A patch of exposed carboxylates, interspersed with arginines, prolines and phenylalanines, asks a binder to replace the water around charged groups while also covering nonpolar rings. Such a site on a bacterial acetyltransferase was the target for an antibody Fv. All structures and binding effects here were predicted by a model, and none is an experimental finding.

Target sequence: MTDLRFDFIDPRHPLYEGELELRFRVLREPLGHAREDVKFPFENESLHLVAHAGGVVQGCVLFNPEDAHSGRLFQMAVLPSLQGKGLGAKLVRALEDELRKRGFRHVHLHARAPVVPFYERLGYAVYDEPFVEVGIPHRHMQRDL

Starting Fv: VH: QVQLQESGPGLVKPSETLSLTCTVSGFSVSLLGWHWVRQAPGKGLEWLGVIYGNGDAIYNTPFTSRLTISVDTSKNQFSLKLSSVTAADTAVYYCARSFEGALRHWGQGTLVTVSS VL: EIVLTQSPDFQSVTPKEKVTITCRASQSVIDFLHWYQQKPDQSPKLLIKHASELASGIPSRFSGSGSGTDFTLTINSLEAEDAATYYCQQSGEDPFTFGQGTKLEIK

The predicted pose of the binder on its target:
Amino acid sequence: MTDLRFDFIDPRHPLYEGELELRFRVLREPLGHAREDVKFPFENESLHLVAHAGGVVQGCVLFNPEDAHSGRLFQMAVLPSLQGKGLGAKLVRALEDELRKRGFRHVHLHARAPVVPFYERLGYAVYDEPFVEVGIPHRHMQRDL
Amino acid sequence: QVQLQESGPGLVKPSETLSLTCTVSGFSVSLLGWHWVRQAPGKGLEWLGVIYGNGDAIYNTPFTSRLTISVDTSKNQFSLKLSSVTAADTAVYYCARSFEGALRHWGQGTLVTVSS
Amino acid sequence: EIVLTQSPDFQSVTPKEKVTITCRASQSVIDFLHWYQQKPDQSPKLLIKHASELASGIPSRFSGSGSGTDFTLTINSLEAEDAATYYCQQSGEDPFTFGQGTKLEIK
Repeated sequence: MTDLRFDFIDPRHPLYEGELELRFRVLREPLGHAREDVKFPFENESLHLVAHAGGVVQGCVLFNPEDAHSGRLFQMAVLPSLQGKGLGAKLVRALEDELRKRGFRHVHLHARAPVVPFYERLGYAVYDEPFVEVGIPHRHMQRDL
Repeated sequence: QVQLQESGPGLVKPSETLSLTCTVSGFSVSLLGWHWVRQAPGKGLEWLGVIYGNGDAIYNTPFTSRLTISVDTSKNQFSLKLSSVTAADTAVYYCARSFEGALRHWGQGTLVTVSS
Repeated sequence: EIVLTQSPDFQSVTPKEKVTITCRASQSVIDFLHWYQQKPDQSPKLLIKHASELASGIPSRFSGSGSGTDFTLTINSLEAEDAATYYCQQSGEDPFTFGQGTKLEIK
């Protein structure tokens, strides 16, 4: 836990494979999806923020800029052993701080229904109708930075 | 607002290099993917390639030997060079920015004619 | 490379009619399929992204559906201003490819 660092990376970075493994374990494997289902065709477009220590990726969150001042947060994942201990909140806040520096003022996301309270505590609000994505109930959520 | 504007010569001689620049405002070229698309007169859209903020580029297969896309972050621009042009390269050239694979923002386009 | 085939190539339509344009991919693109409208002497304009998601500012008479290899763009109650050429585009794999286009004219 000492030396926890937050770094923006791209698909060429040595930590990228660890990020993919984390996203697989947390977001895809529980759904029965294969490892090749992890990557989006647009990985090179996304901002990738990773939390890491000792070469191990412990958490990640991605962001796709949409307009000059807004974009979409997605692929939030934290190692299961570290969930519920505040790392997710730290990731979101670190992303938001960098987004403000880059001139972004509005963030939206698709939250799986069970994690809506997590984002509400961080100041995100539900909007629009519920929907299903990857077979799971989701809500649209957003926040002004 | 994000705005893209193509600039460059409208007339290029056969066998020479076609060179265009896209100036981007309201957004940093160091983020996302920056595309070139062209459209020959009376024809459909043809994707040429993309460059990402980290400098990685992907080119459409017929153009891999002739096409270079580059980014200049200090000027917030990205550029296209297409070598050894022929009349078949006469087209309107568009620059565009992708969002999750969709080409969300487009320049107004610039006609480049390849003629003696 | 993924080939996108649109149907029809051309359609002359009456205002207020429902118009359907199809796009078939040579292999699955999941939902990474997008639709554009292009009016004469203008740049393309994004209508639909990810098969069914209406782009910002696009009238609700436009809708998209499909997944995998078969996709449809629908215009409910055509307006005169919808006369244009429509393209599908995939981003499921590199290189990105476009369909050949569908031209709509008003009778």

H: and L: mark the binder's heavy and light chains, target residues carry no prefix, and numbering is sequential along each chain. Each design was made from the best one so far, called the parent.

At the start, CDR-H3 met F42, E45, R72 and the stretch from N64 to D67. CDR-H1 lay around P65, CDR-H2 reached D10, R12, N44 and E45, and CDR-L1 rested on P41 and F42.

The takeaway for the first design, H:G101R, was that predicted binding deteriorated sharply. This CDR-H3 glycine had only grazed F42 and E45, and with arginine the Fv could not be placed reliably. A positive charge near E45 might seem suitable, but there was probably no room for the side chain.

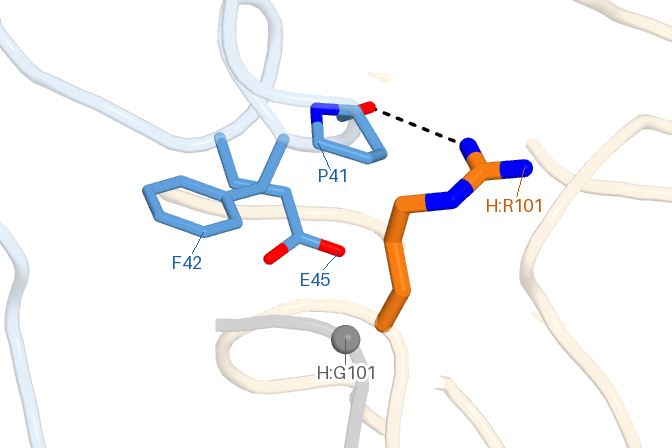
H:G101R beside P41, F42 and E45, with the old side chain in gray, the new in orange and target residues in blue. The close-ups each come from a single predicted structure, whose polar contacts are dashed; the text counts only contacts that most of the models share.

In the model, H:D56W with H:S98K appeared to leave the Fv far worse at binding. H:D56 in CDR-H2 had formed a salt bridge with R12, and H:S98 in CDR-H3 a hydrogen bond with E45. Both swaps added bulk, but no dependable structure emerged, and neither could be blamed alone.

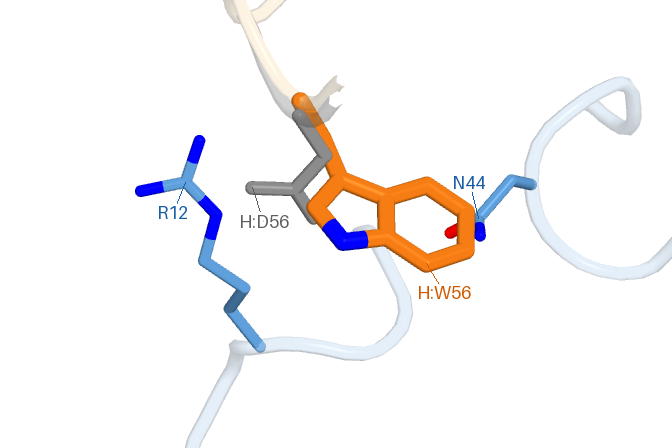
H:D56W near R12 and N44, overlaid on the parent's pose.

For H:D56Q with H:E100T, computed binding was about steady, so the parent stayed. H:Q56 traded the R12 salt bridge for a hydrogen bond to N44. In CDR-H3, H:T100 kept F42 and the backbone bond to E45 but lost N64 and the salt bridge to R72. Other contacts slipped too, though new hydrogen bonds from H:N54 to N44 and H:G101 to E45 may have compensated.

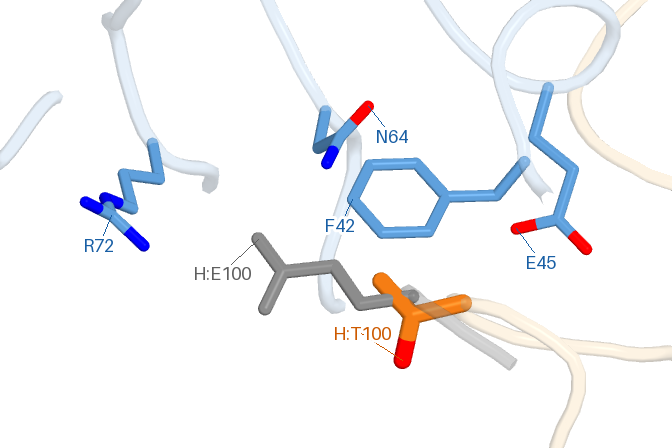
H:E100T with F42, E45, N64 and R72.

L:F32Y was predicted to be a better binder, and it became the parent. The CDR-L1 phenylalanine had covered P41 and F42, whereas tyrosine lay against P41 alone, and H:L31 lost touch with F104. A hydroxyl may suit a partly exposed ring, but the contacts did not explain the gain.

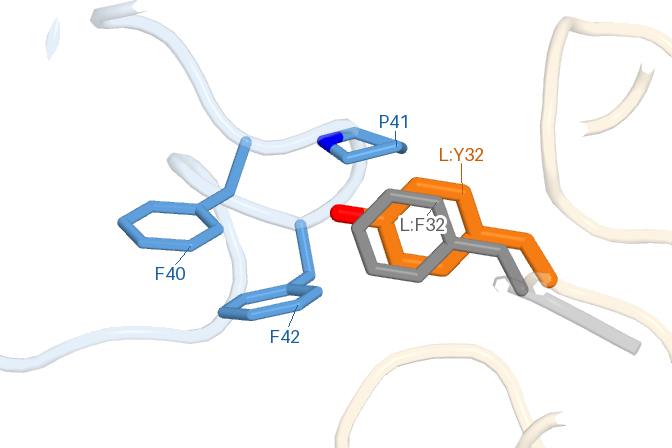
L:F32Y with F40, P41 and F42.

For the design combining H:E100H and L:Y32M, the modelled strength of binding shrank greatly, and no trustworthy pose was found. Histidine removed the negative charge facing R72, while methionine removed the ring on P41. Either swap, or both, could have been responsible.

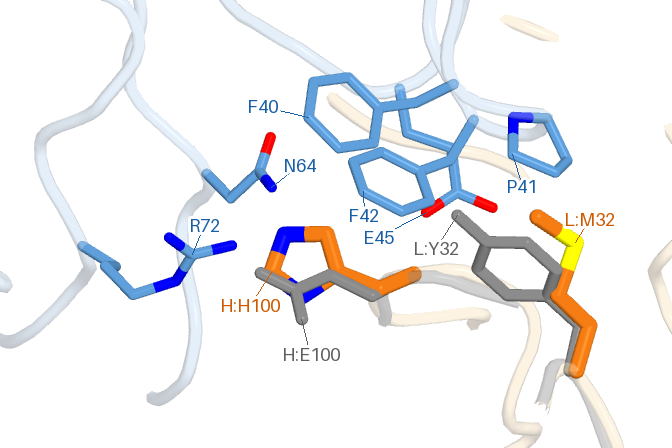
H:E100H and L:Y32M overlaid on the parent's pose, with F40, P41, F42, E45, N64 and R72.

The takeaway for H:F27Y with H:N54Q was that computed binding deteriorated. In CDR-H1, tyrosine kept the contacts with P65, D67 and A68 and added F104. In CDR-H2, asparagine had rested against D10 and made a backbone hydrogen bond to R12, while the longer glutamine hardly reached either. That loss was a plausible cause, although the swaps were not separated.

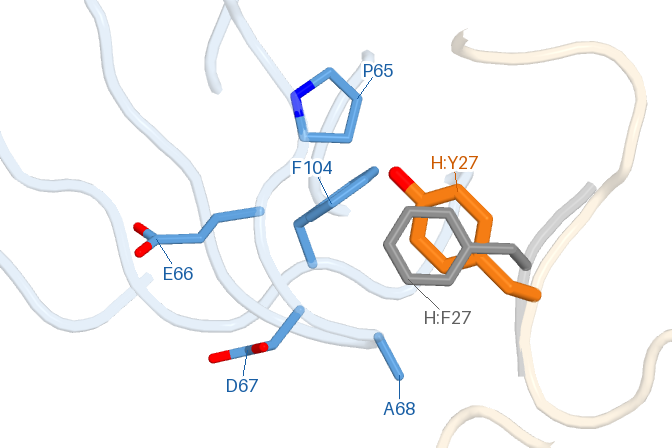
H:F27Y with P65, E66, D67, A68 and F104.

In the model, L:S91R appeared to leave the Fv no better or worse at binding, and it was not kept. The CDR-L3 serine had only brushed P41. Arginine lay against that proline, hydrogen-bonded to its backbone and formed a salt bridge with E45. The cost of desolvating and ordering a long, charged side chain may have cancelled those gains.

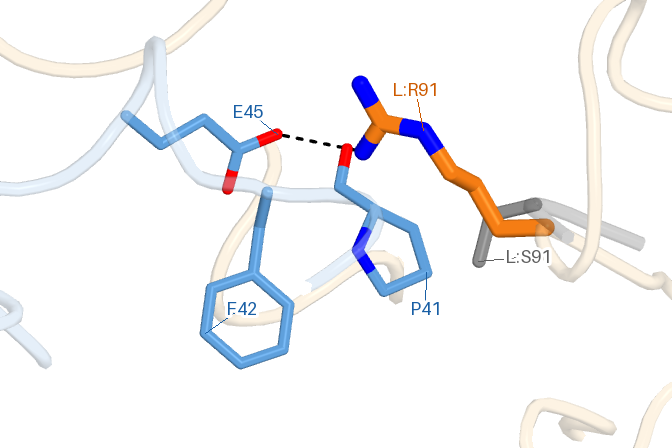
L:S91R with P41, F42 and E45.

For H:E100S, predicted binding was much lower. Serine retained F42 and the hydrogen bonds to E45 and N64, but lost the R72 salt bridge and the packing against N64. H:V2, H:R97 and H:F99 also shed contacts. Glutamate's reach and charge probably helped seat the loop, although threonine had been tolerated alongside H:D56Q.

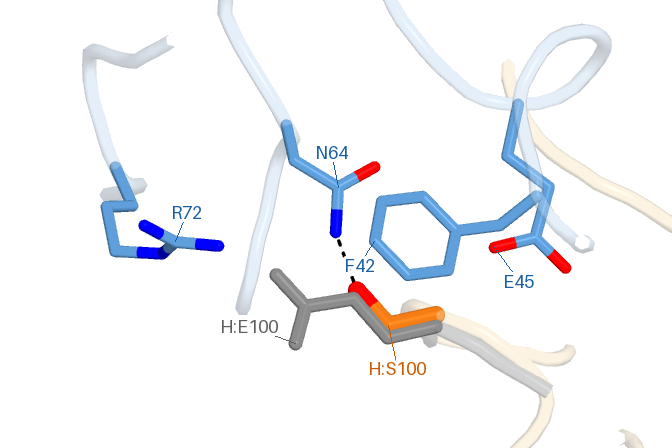
H:E100S with F42, E45, N64 and R72.

H:N54W was probably a neutral change for modelled binding, and the parent stood. Tryptophan spread across D10, P11, R12 and N44 but gave up the backbone hydrogen bond to R12. Broader coverage of this largely polar edge seemed only to repay what was lost.

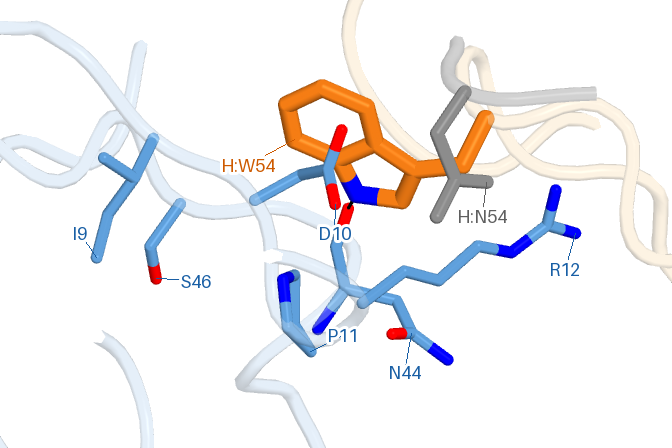
H:N54W with I9, D10, P11, R12, N44 and S46.

For the design carrying H:L32G and H:A57T, the predicted strength of binding grew greatly, and both swaps entered the parent. The CDR-H1 leucine had pressed on E45 and P65, whereas glycine only skimmed N44 and E45. Meanwhile H:F27 gained F104, H:L31 gained P65, and the H:G101 backbone bonded to E45. Removing a greasy side chain beside a carboxylate may have let the loops settle. Neither residue at H:57 in CDR-H2 made lasting target contact, but an indirect contribution could not be excluded.

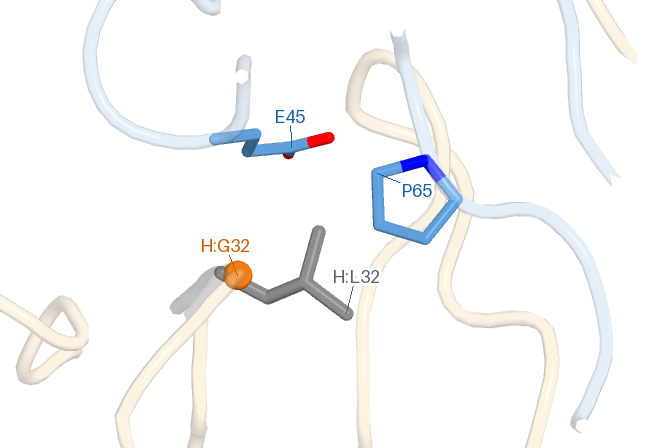
H:L32G with E45 and P65.

The takeaway for H:R104H was that expected binding held steady, so arginine stayed. This CDR-H3 residue had formed salt bridges with E66 and D67, which histidine scarcely touched. L:K49 picked up a salt bridge to E66 and L:Y32 reached F42, perhaps making up the difference.

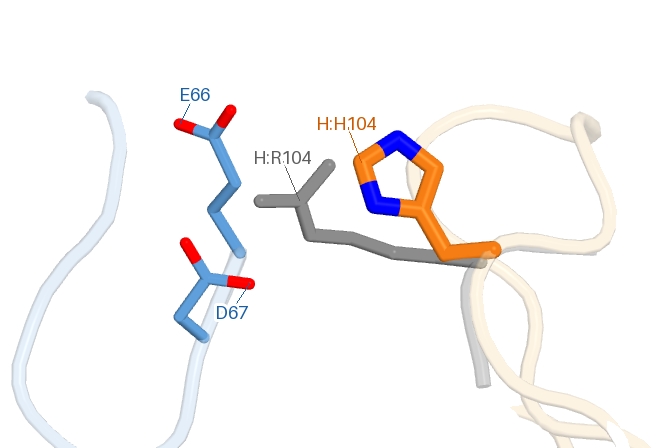
H:R104H with E66 and D67.

In the model, L:Y32L appeared to leave the Fv far worse at binding. Leucine still met P41, but the hydrogen bonds from H:E100 to N64 and from the H:G101 backbone to E45 disappeared. A flat aromatic ring here may have supported CDR-H3 in a way that a branched aliphatic group could not.

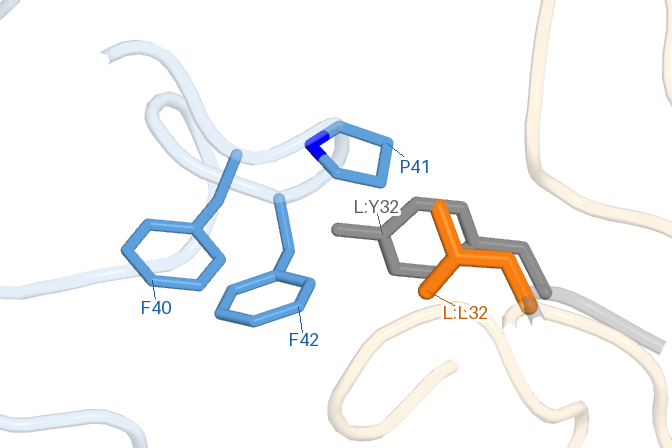
L:Y32L with F40, P41 and F42.

For H:S98R, computed binding was much lower, and the complex had no reliable structure. Serine had offered E45 a compact hydrogen-bonding partner. As with the earlier design containing lysine here, excess length probably outweighed the complementary charge.

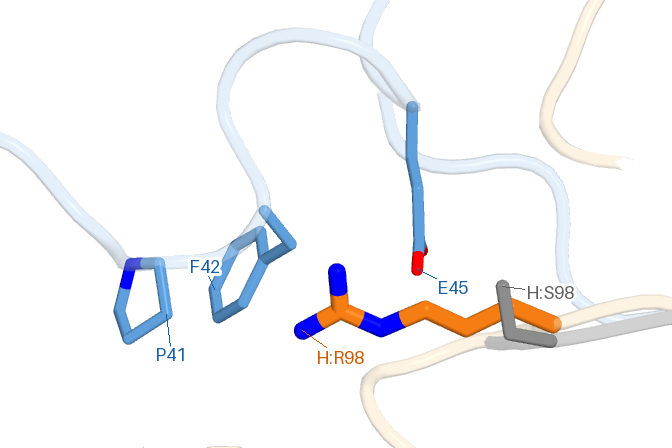
H:S98R overlaid on the parent's pose, with P41, F42 and E45.

H:F99N came out as a better binder in the prediction and was carried forward. In CDR-H3, phenylalanine had lain across N64, P65 and E66. Asparagine kept touching E66 and hydrogen-bonded to N64 and the P65 backbone. H:E100 now bonded to N64 through its backbone, and H:D56 gained a bond to N44. This strand's exposed polar groups apparently suited an amide better than a ring.

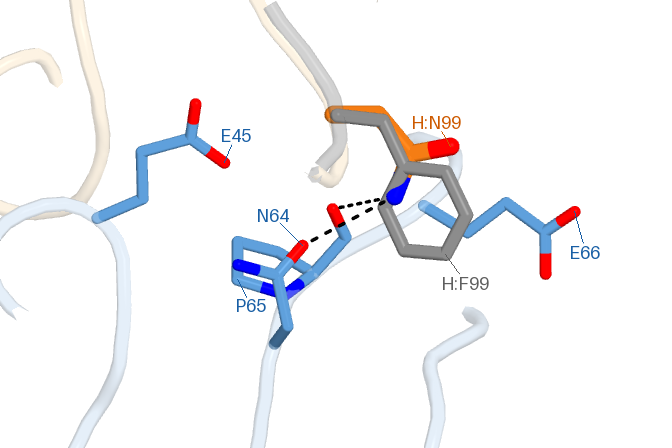
H:F99N with E45, N64, P65 and E66.

When H:E100S was made in this parent, the modelled strength of binding shrank, though less steeply than before. The R72 salt bridge again vanished, along with hydrogen bonds from H:N99 to N64 and from H:N54 and H:D56 to N44. Here too, the swap seemed to loosen contacts beyond its own position.

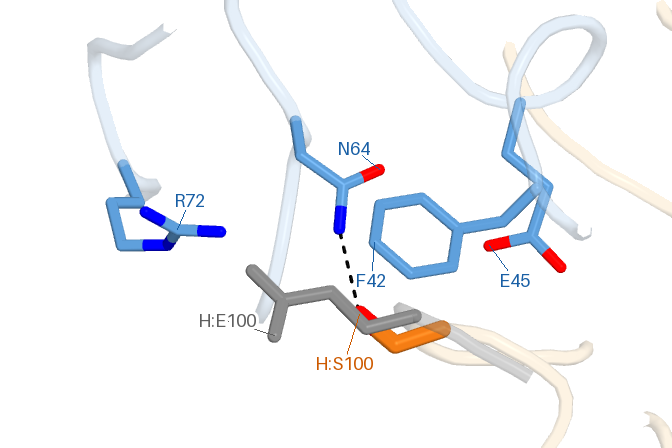
H:E100S amid F42, E45, N64 and R72.

The best design overall combined L:F32Y, H:L32G, H:A57T and H:F99N. It had a confidently modelled interface and was predicted to bind far better than the start.

Final Fv: VH: QVQLQESGPGLVKPSETLSLTCTVSGFSVSLGGWHWVRQAPGKGLEWLGVIYGNGDTIYNTPFTSRLTISVDTSKNQFSLKLSSVTAADTAVYYCARSNEGALRHWGQGTLVTVSS VL: EIVLTQSPDFQSVTPKEKVTITCRASQSVIDYLHWYQQKPDQSPKLLIKHASELASGIPSRFSGSGSGTDFTLTINSLEAEDAATYYCQQSGEDPFTFGQGTKLEIK

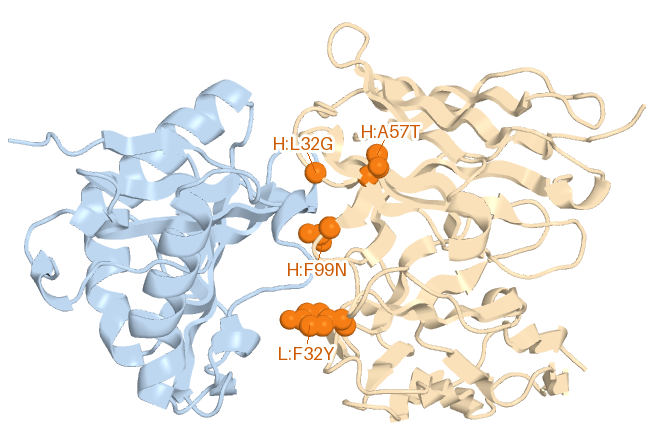
The whole final complex, with the target in pale blue, the binder in pale orange and side chains that differ from the start as orange spheres.

For this target, the predictions favored a polar CDR-H3 center: small H:S98 and H:G101 against E45, an amide at H:99 for N64 and the P65 backbone, and glutamate at H:100 reaching R72. Around it, they favored an aromatic ring at L:32 over P41, preferably tyrosine, and glycine at H:32, tested only together with H:T57. H:F27 and H:L31 supplied nonpolar cover for P65 and F104, while H:N54, H:D56 and H:R104 served the charged edges and tolerated some swaps. The changes to avoid were long cations at H:98 or H:101, serine at H:100 and loss of the ring at L:32. Extra contacts alone were no assurance of stronger predicted binding.